# Minibinder replacements against an HI0074 family protein

The target is a bacterial nucleotidyltransferase substrate binding protein of the HI0074 family.

Target sequence: MELDFSSLQSAIAQLEKSLKFATSEMAQQDEELFDQLRNSVIQCFEFTYELSHKMLKRYLKETSASVDAAEFDSFADLIRTGNQHGLLRSDWSRWKVYRQARNDSSHTYDKSKAEAVYRLAPDFLEEAAYLFQQLSSKC

Starting binder: MSEREEADRLLRRLLRFVRKLPKVRRNRKYYYRLYNMLLKFLKFRRKSDSKSDLPELFEFFREQLDFFEKYLLDD

Predicted starting complex, target first:
Amino acid sequence: MELDFSSLQSAIAQLEKSLKFATSEMAQQDEELFDQLRNSVIQCFEFTYELSHKMLKRYLKETSASVDAAEFDSFADLIRTGNQHGLLRSDWSRWKVYRQARNDSSHTYDKSKAEAVYRLAPDFLEEAAYLFQQLSSKC
Amino acid sequence: MSEREEADRLLRRLLRFVRKLPKVRRNRKYYYRLYNMLLKFLKFRRKSDSKSDLPELFEFFREQLDFFEKYLLDD
């Protein structure tokens, strides 16, 4: 397989590091600094989510029989197919939550939405790491 | 190079990208967030006398900017 997933790998690493800094003693000492580090977590979640979606879609299009190409335009069908291929850790119900968090991540000026996205980021880190591992093992 | 000099270099590099990006470019917000985070971190540093994870955090900022330049500008 000639597909390159290094951008997703880099995004996952940055999400992991951003969570480390946001939960650090340094962040506990200064609310203003924590707010910025939380925004970094949310930002890393955004491009990890986008790259996860992009790499999953690219992989399935490149390896499928092409009979279901139109179904990869629907997010629900993309996730269903990804699960059928063993690429995803969570089901559609959980991915709807991640999609809502991605939509809310554009509103970081809303502290309530920023906190909600931030709380989901560790779970999504595990999801993205699983996806990367599955994609890498099949190449 | 001292940590202060490294932070100043990173800030200037970030500012050049922020000023050059078209306002309608969808990735522009990521640079603004990183720029603001770096400014707040420098403000925090001036208030604190304690040793902190400064080198690791500066490396993280640099890695994020490198990622933006490699993957967001090339799209």

Every structure and binding outcome here is a computed prediction, and nothing has been measured.

## Leu57Glu

Problem: Is the Leu57Glu candidate predicted to bind better than, worse than or the same as the starting design?

Solution: Far worse. The binder's Leu57, in helix 3, rests against target Phe21 and Met26. With glutamate there is no reliable pose, probably because a charge suits this greasy patch poorly.

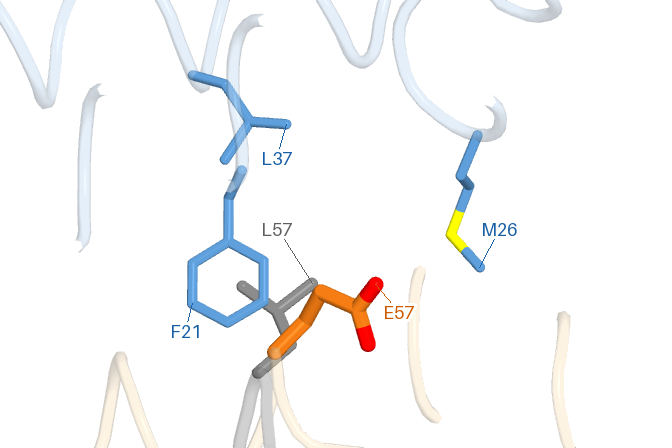
Leu57Glu near target Phe21 and Met26, with the old side chain gray, the new one orange and target residues blue. Throughout, dashed lines are the polar contacts of just the one model drawn; some don't hold up in repeat predictions, and the text doesn't count them.

## Lys40Arg

Problem: With Lys40Arg, is predicted binding tightened or loosened?

Solution: Seemingly neither, so lysine stays. In helix 2, Lys40 touches target Gln36. Arginine adds salt bridges to target Asp30 and Glu32, but binder Lys43 loses its bridge to Glu32, perhaps cancelling the gain.

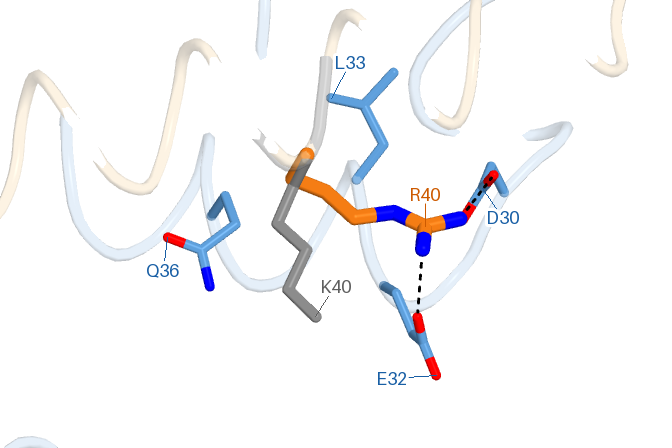
Lys40Arg near target Asp30, Glu32 and Gln36.

## Glu63Arg + Phe67Glu

Problem: Does Glu63Arg + Phe67Glu make the modelled binder less effective?

Solution: Yes, far less, with no dependable pose. In helix 3, Glu63 pairs with target Lys17, while Phe67 covers target Ala11, Phe47 and Leu51. Charge repulsion and a buried acid are both plausible causes.

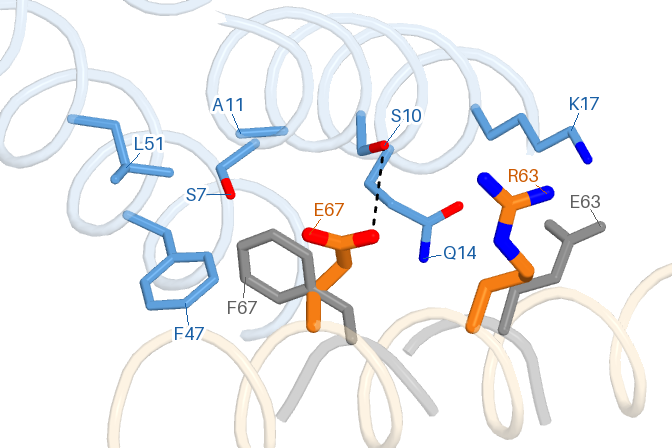
Glu63Arg + Phe67Glu near target Lys17, Phe47 and Leu51.

## Phe41Pro + Phe68Tyr

Problem: Is Phe41Pro + Phe68Tyr predicted to be better, worse or the same for binding?

Solution: Worse. Phe41 meets target Met26 and Leu33, whereas proline only grazes Leu33 and may distort helix 2. In helix 3, Tyr68 keeps phenylalanine's contact with target Phe47.

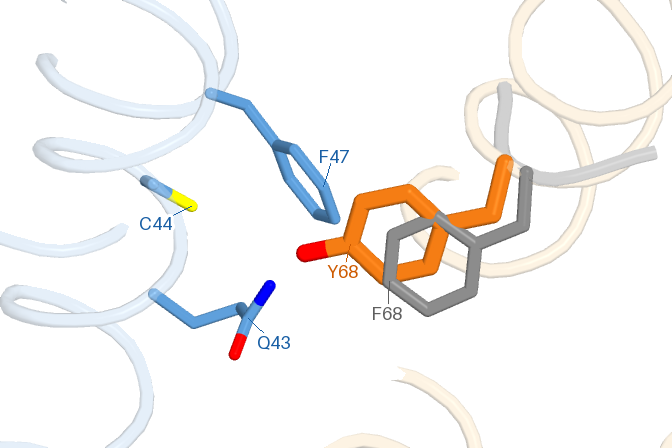
Phe68Tyr near target Gln43 and Phe47.

## Phe60Glu + Tyr71Asn

Problem: With Phe60Glu + Tyr71Asn, does computed binding tighten or loosen?

Solution: It appears to loosen greatly, and the pose becomes uncertain. Phe60 lies across target Gln14, Lys17, Ser18 and Phe21, and Tyr71 hydrogen-bonds to target Ser6. Removing both rings probably strips helix 3 of its grip.

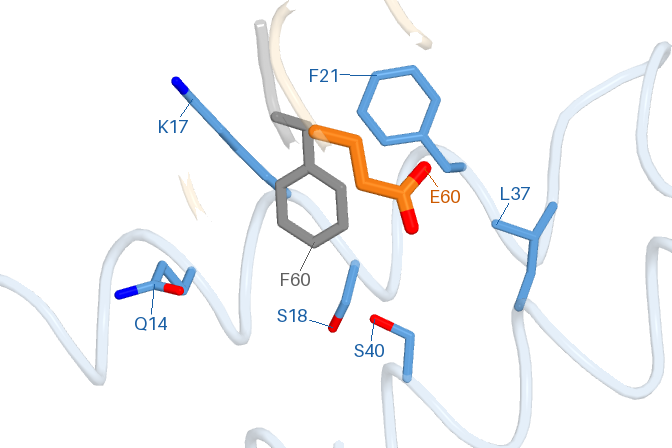
Phe60Glu, laid onto the earlier pose, near target Lys17 and Phe21.

## Arg45Gly

Problem: Does Arg45Gly render the binder less effective in the prediction?

Solution: No, more effective, and this becomes the best design so far. Neither residue at this helix 2 position holds a steady target contact, so the effect looks indirect. Binder Phe41 and Phe60 gain packing on target Leu37, while Tyr30 and Arg33 lose their polar bonds to target Glu46.

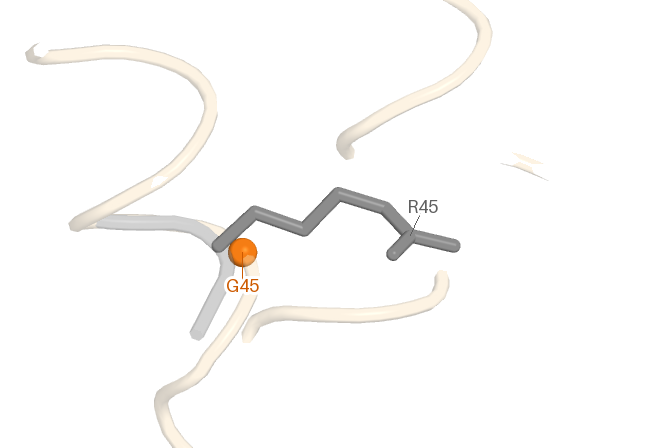
Arg45Gly, with no target residue close enough to draw.

## Tyr30Arg + Leu57Ile + Glu59Lys

Problem: Is Tyr30Arg + Leu57Ile + Glu59Lys predicted to bind better than, worse than or the same as the best design so far?

Solution: Far worse. In helix 2, Arg30 keeps tyrosine's contacts with target Gln43 and Phe47 and adds bridges to Glu46 and Glu50, but approaches the target's positive Arg102. Ile57 keeps leucine's partners, and position 59 stays off the interface. No single cause can be picked out.

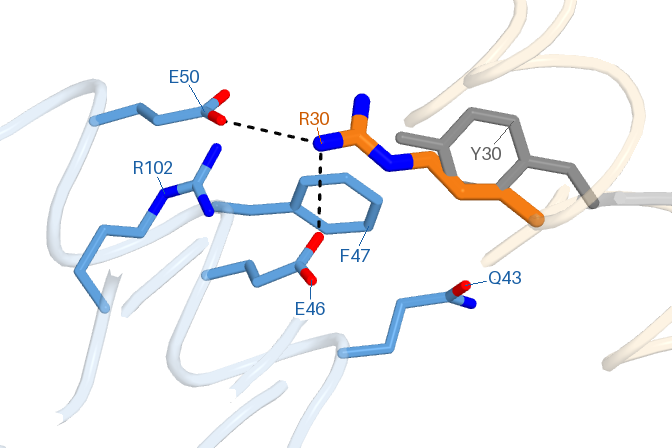
Tyr30Arg near target Glu46, Glu50 and Arg102.

## Arg12Lys + Met37Ile + Phe68Ile

Problem: With Arg12Lys + Met37Ile + Phe68Ile, is modelled binding tightened or loosened?

Solution: Loosened, by the look of it. Position 12, in helix 1, makes no steady contact. In helix 2, Ile37 packs on target Asn39 and Ser40, where methionine only brushes the surface. Ile68 keeps target Phe47 but loses Gln43, so the missing ring may matter.

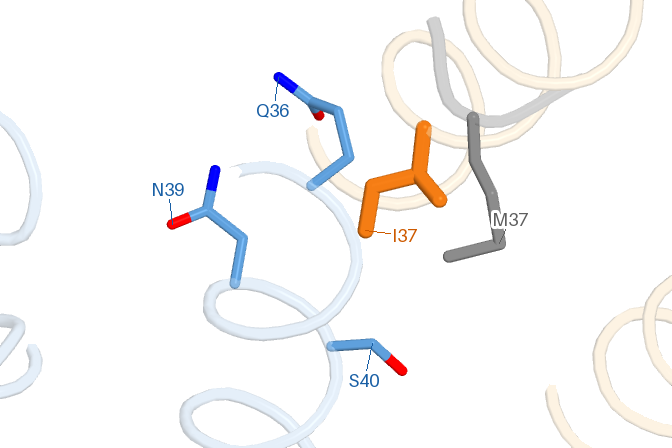
Met37Ile near target Asn39 and Ser40.

## Tyr30Gln + Asp53Asn

Problem: Does Tyr30Gln + Asp53Asn lower the binder's predicted effectiveness?

Solution: Yes, sharply. Gln30 keeps tyrosine's partners and adds hydrogen bonds to target Gln43 and Glu46. Asn53, in helix 3, still touches target Met26. Binder Lys43 and Lys47 lose their salt bridges, though the local contacts do not explain the drop.

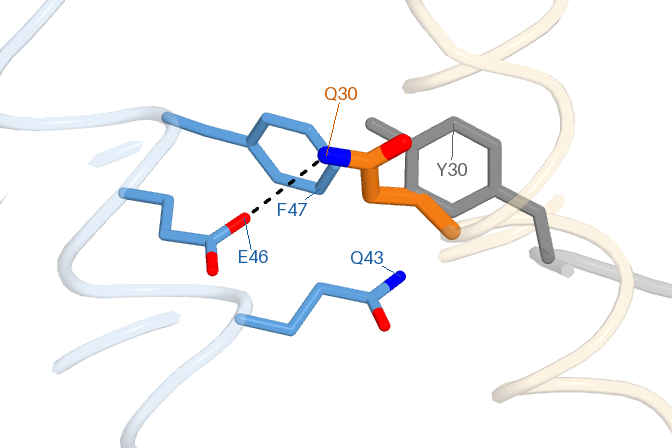
Tyr30Gln near target Gln43, Glu46 and Phe47.

## Glu63Phe + Gln64Lys + Lys70Glu

Problem: Is predicted binding better, worse or the same with Glu63Phe + Gln64Lys + Lys70Glu?

Solution: Far worse, with no trustworthy pose. Helix 3 gives up Glu63's bridge to target Lys17 and Gln64's hydrogen bonds to target Gln14 and Ser40. These losses seem likelier causes than replacing Lys70, which only skims target Ser6.

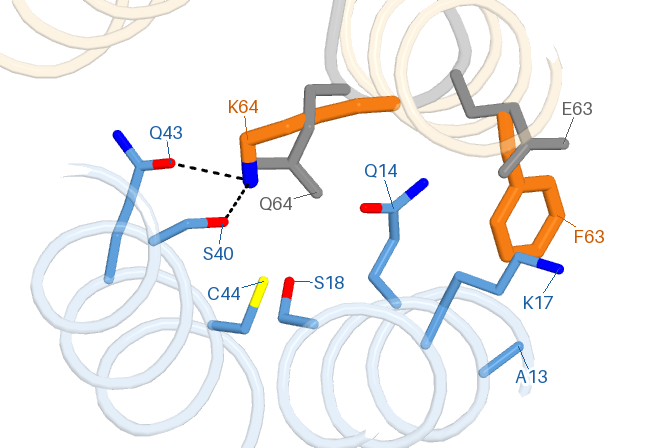
Glu63Phe + Gln64Lys near target Gln14, Lys17 and Ser40.

## Lys40Arg + Lys43Tyr + Glu59Asp

Problem: With Lys40Arg + Lys43Tyr + Glu59Asp, is binding expected to tighten or loosen?

Solution: To loosen, it seems. Arg40 adds a bridge to target Asp30 but loses lysine's packing. Its helix 2 neighbor Tyr43 cannot keep the bridge to target Glu32, which may be the cost. Position 59 again has no steady partner.

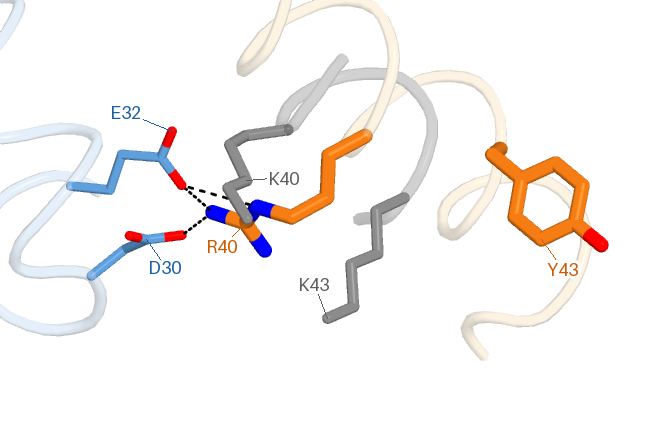
Lys40Arg + Lys43Tyr near target Asp30 and Glu32, with the old binder laid onto the new pose.

## Phe41Ile + Phe44Ile

Problem: Does Phe41Ile + Phe44Ile leave the modelled binder less effective?

Solution: Yes, less effective. Both sit in helix 2. Ile41 loses contact with target Leu33 and Leu37, while Ile44 keeps Leu33 but lets go of Met26 and Asp30. The pairing hides which loss counts.

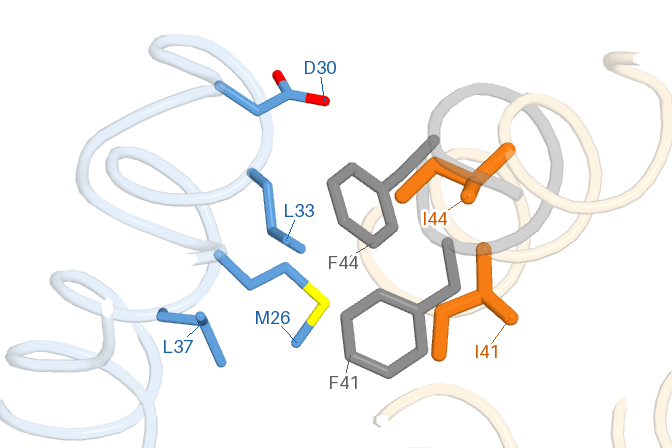
Phe41Ile + Phe44Ile near target Met26, Leu33 and Leu37.

## Phe44Ile + Ser48Arg

Problem: Is Phe44Ile + Ser48Arg better, worse or the same for computed binding?

Solution: Worse. Ile44 again reaches only target Leu33, and position 48, in helix 3, has no steady contact either way. Suspicion falls on the lost ring.

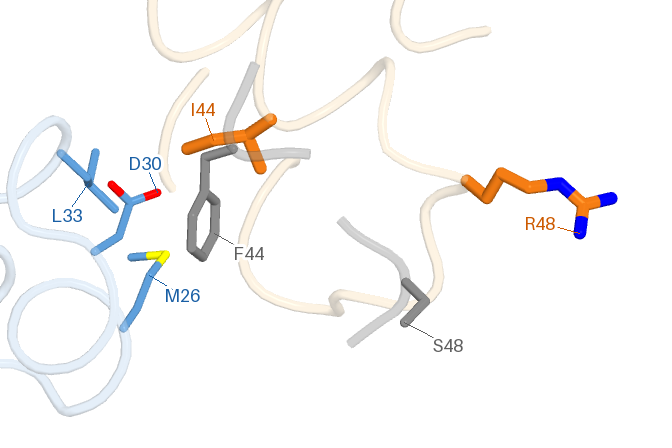
Phe44Ile + Ser48Arg with target Met26, Asp30 and Leu33.

## Lys47Gln + Phe60Tyr + Gln64Arg

Problem: With Lys47Gln + Phe60Tyr + Gln64Arg, is predicted binding tightened or loosened?

Solution: Apparently loosened. Gln47, in a loop, drops lysine's bridge to target Asp30, and Tyr60 loses target Ser40. Arg64 keeps glutamine's hydrogen bonds and adds target Cys44. The pose shifts, perhaps to make room for the larger side chains.

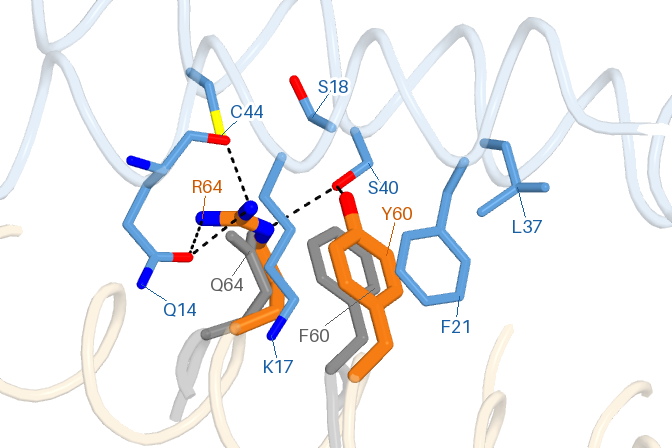
Phe60Tyr + Gln64Arg near target Phe21, Ser40 and Cys44.

## Leu57Ile

Problem: Does Leu57Ile make the binder less effective, as modelled?

Solution: Yes. Isoleucine still touches target Phe21 and Met26, but binder Phe60 leaves target Leu37, and binder Lys43 and Lys47 lose their bridges. Branching close to the backbone may seat the helix differently.

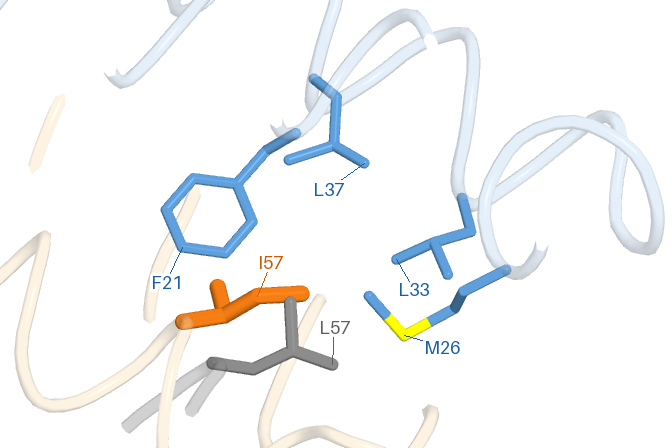
Leu57Ile near target Phe21, Met26 and Leu37.

## Phe44Ile

Problem: Is Phe44Ile alone predicted to bind better, worse or the same?

Solution: Worse. Contacts with target Met26 and Asp30 vanish, as do the bridges from binder Lys43 and Lys47. Phenylalanine's longer reach probably anchors this end of helix 2.

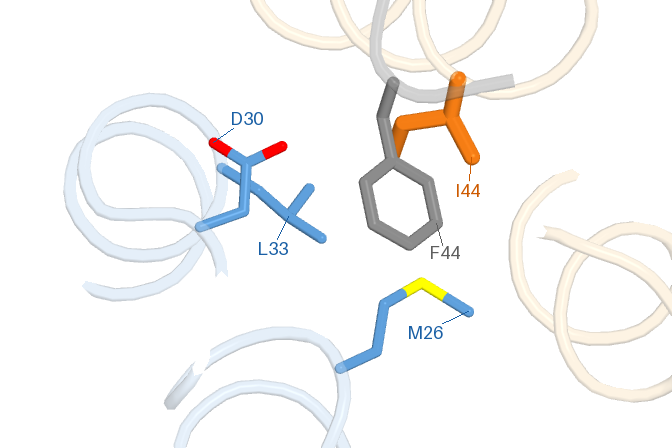
Phe44Ile near target Met26, Asp30 and Leu33.

## Phe41Ile + Asp74Ser

Problem: With Phe41Ile + Asp74Ser, does modelled binding tighten or loosen?

Solution: It appears to tighten, and both replacements are kept. Ile41 gives up target Leu37 and only grazes Leu33, and loop position 74 has no steady contact. Binder Arg26 also nears target Arg102. The contacts do not explain the gain.

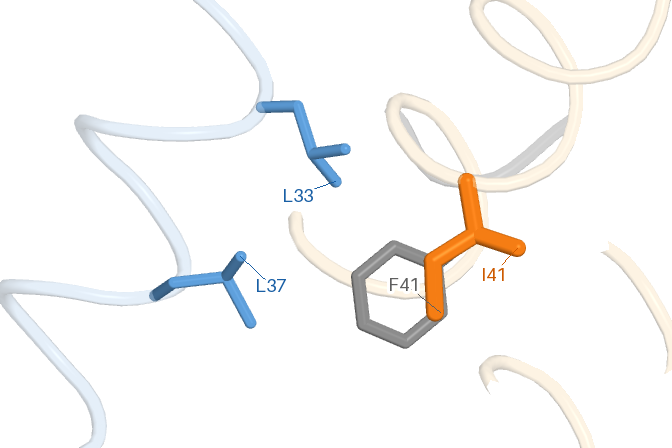
Phe41Ile near target Leu33 and Leu37.

## Leu15Lys + Arg26Gln + Lys70Met

Problem: Does Leu15Lys + Arg26Gln + Lys70Met reduce predicted effectiveness?

Solution: No, it raises it, and all three carry forward. Gln26, in a loop, removes the positive charge near target Arg102. Met70 packs on target Ser7, where lysine only brushes Ser10. Either could help, as could Lys15 in helix 1, though it has no steady contact.

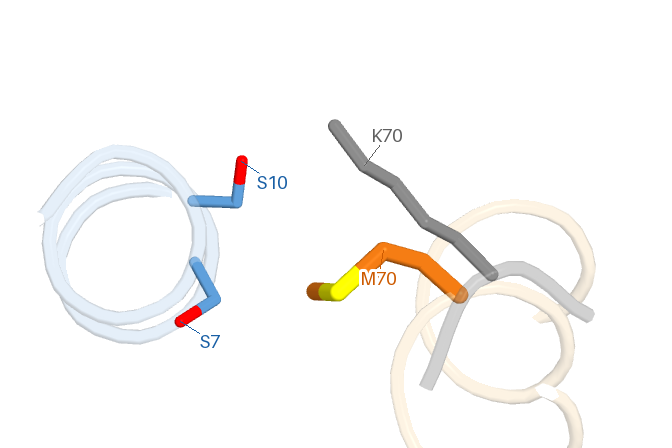
Lys70Met near target Ser7 and Ser10.

## Phe44Ile + Leu57Ile

Problem: Is Phe44Ile + Leu57Ile predicted to be better than, worse than or the same as the best design so far?

Solution: Far worse. Both positions lose target Met26, the pose shifts, and binder Lys40 loses its bridge to target Glu32. Each replacement also hurts alone, suggesting that the original pair holds Met26 together.

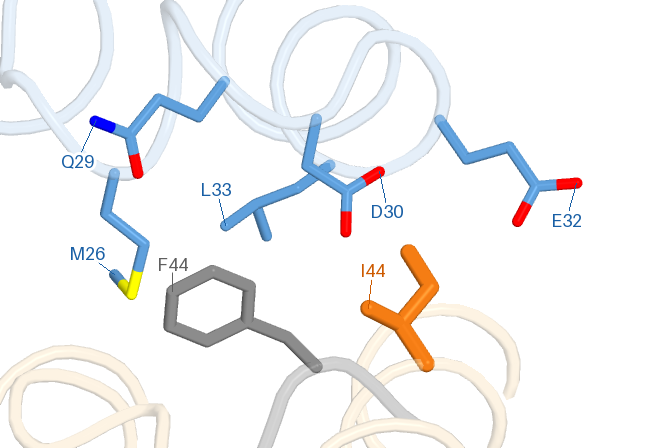
Phe44Ile near target Met26, Glu32 and Leu33.

## The resulting design

The best design overall carries Leu15Lys + Arg26Gln + Phe41Ile + Arg45Gly + Lys70Met + Asp74Ser. It is predicted to bind far better than the start, with a confidently modelled interface.

Final binder: MSEREEADRLLRRLKRFVRKLPKVRQNRKYYYRLYNMLLKILKFGRKSDSKSDLPELFEFFREQLDFFEMYLLSD

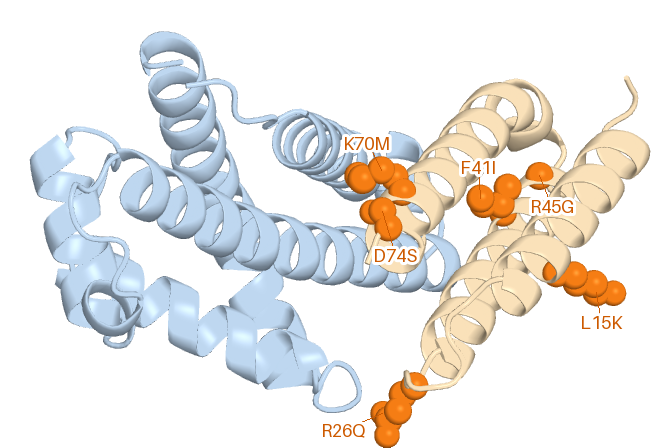
The final complex, with the target pale blue, the binder pale orange and replaced side chains as orange spheres.

## What this target wants

The predictions favor hydrophobic side chains of the right shape, most clearly binder Phe44 and Leu57 around target Phe21, Met26 and Leu33. On the evidence of combined replacements, they also favor rings at binder Phe60, against target Phe21 and Leu37, and at Tyr30, Phe67, Phe68 and Tyr71, around target Phe47. Position 41 can do without one.

The favored polar contacts are binder Lys40, Lys43 and Lys47 facing target Glu32 and Asp30, binder Glu63 facing target Lys17, and binder Gln64 hydrogen-bonding to target Gln14 and Ser40.

The predictions argue against isoleucine at 44 or 57, acids on the hydrophobic patches and, tentatively, positive charge near target Arg102. Extra bonds to target Glu46 bring no evident benefit, while a position without steady contacts, such as 45, can still improve predicted binding.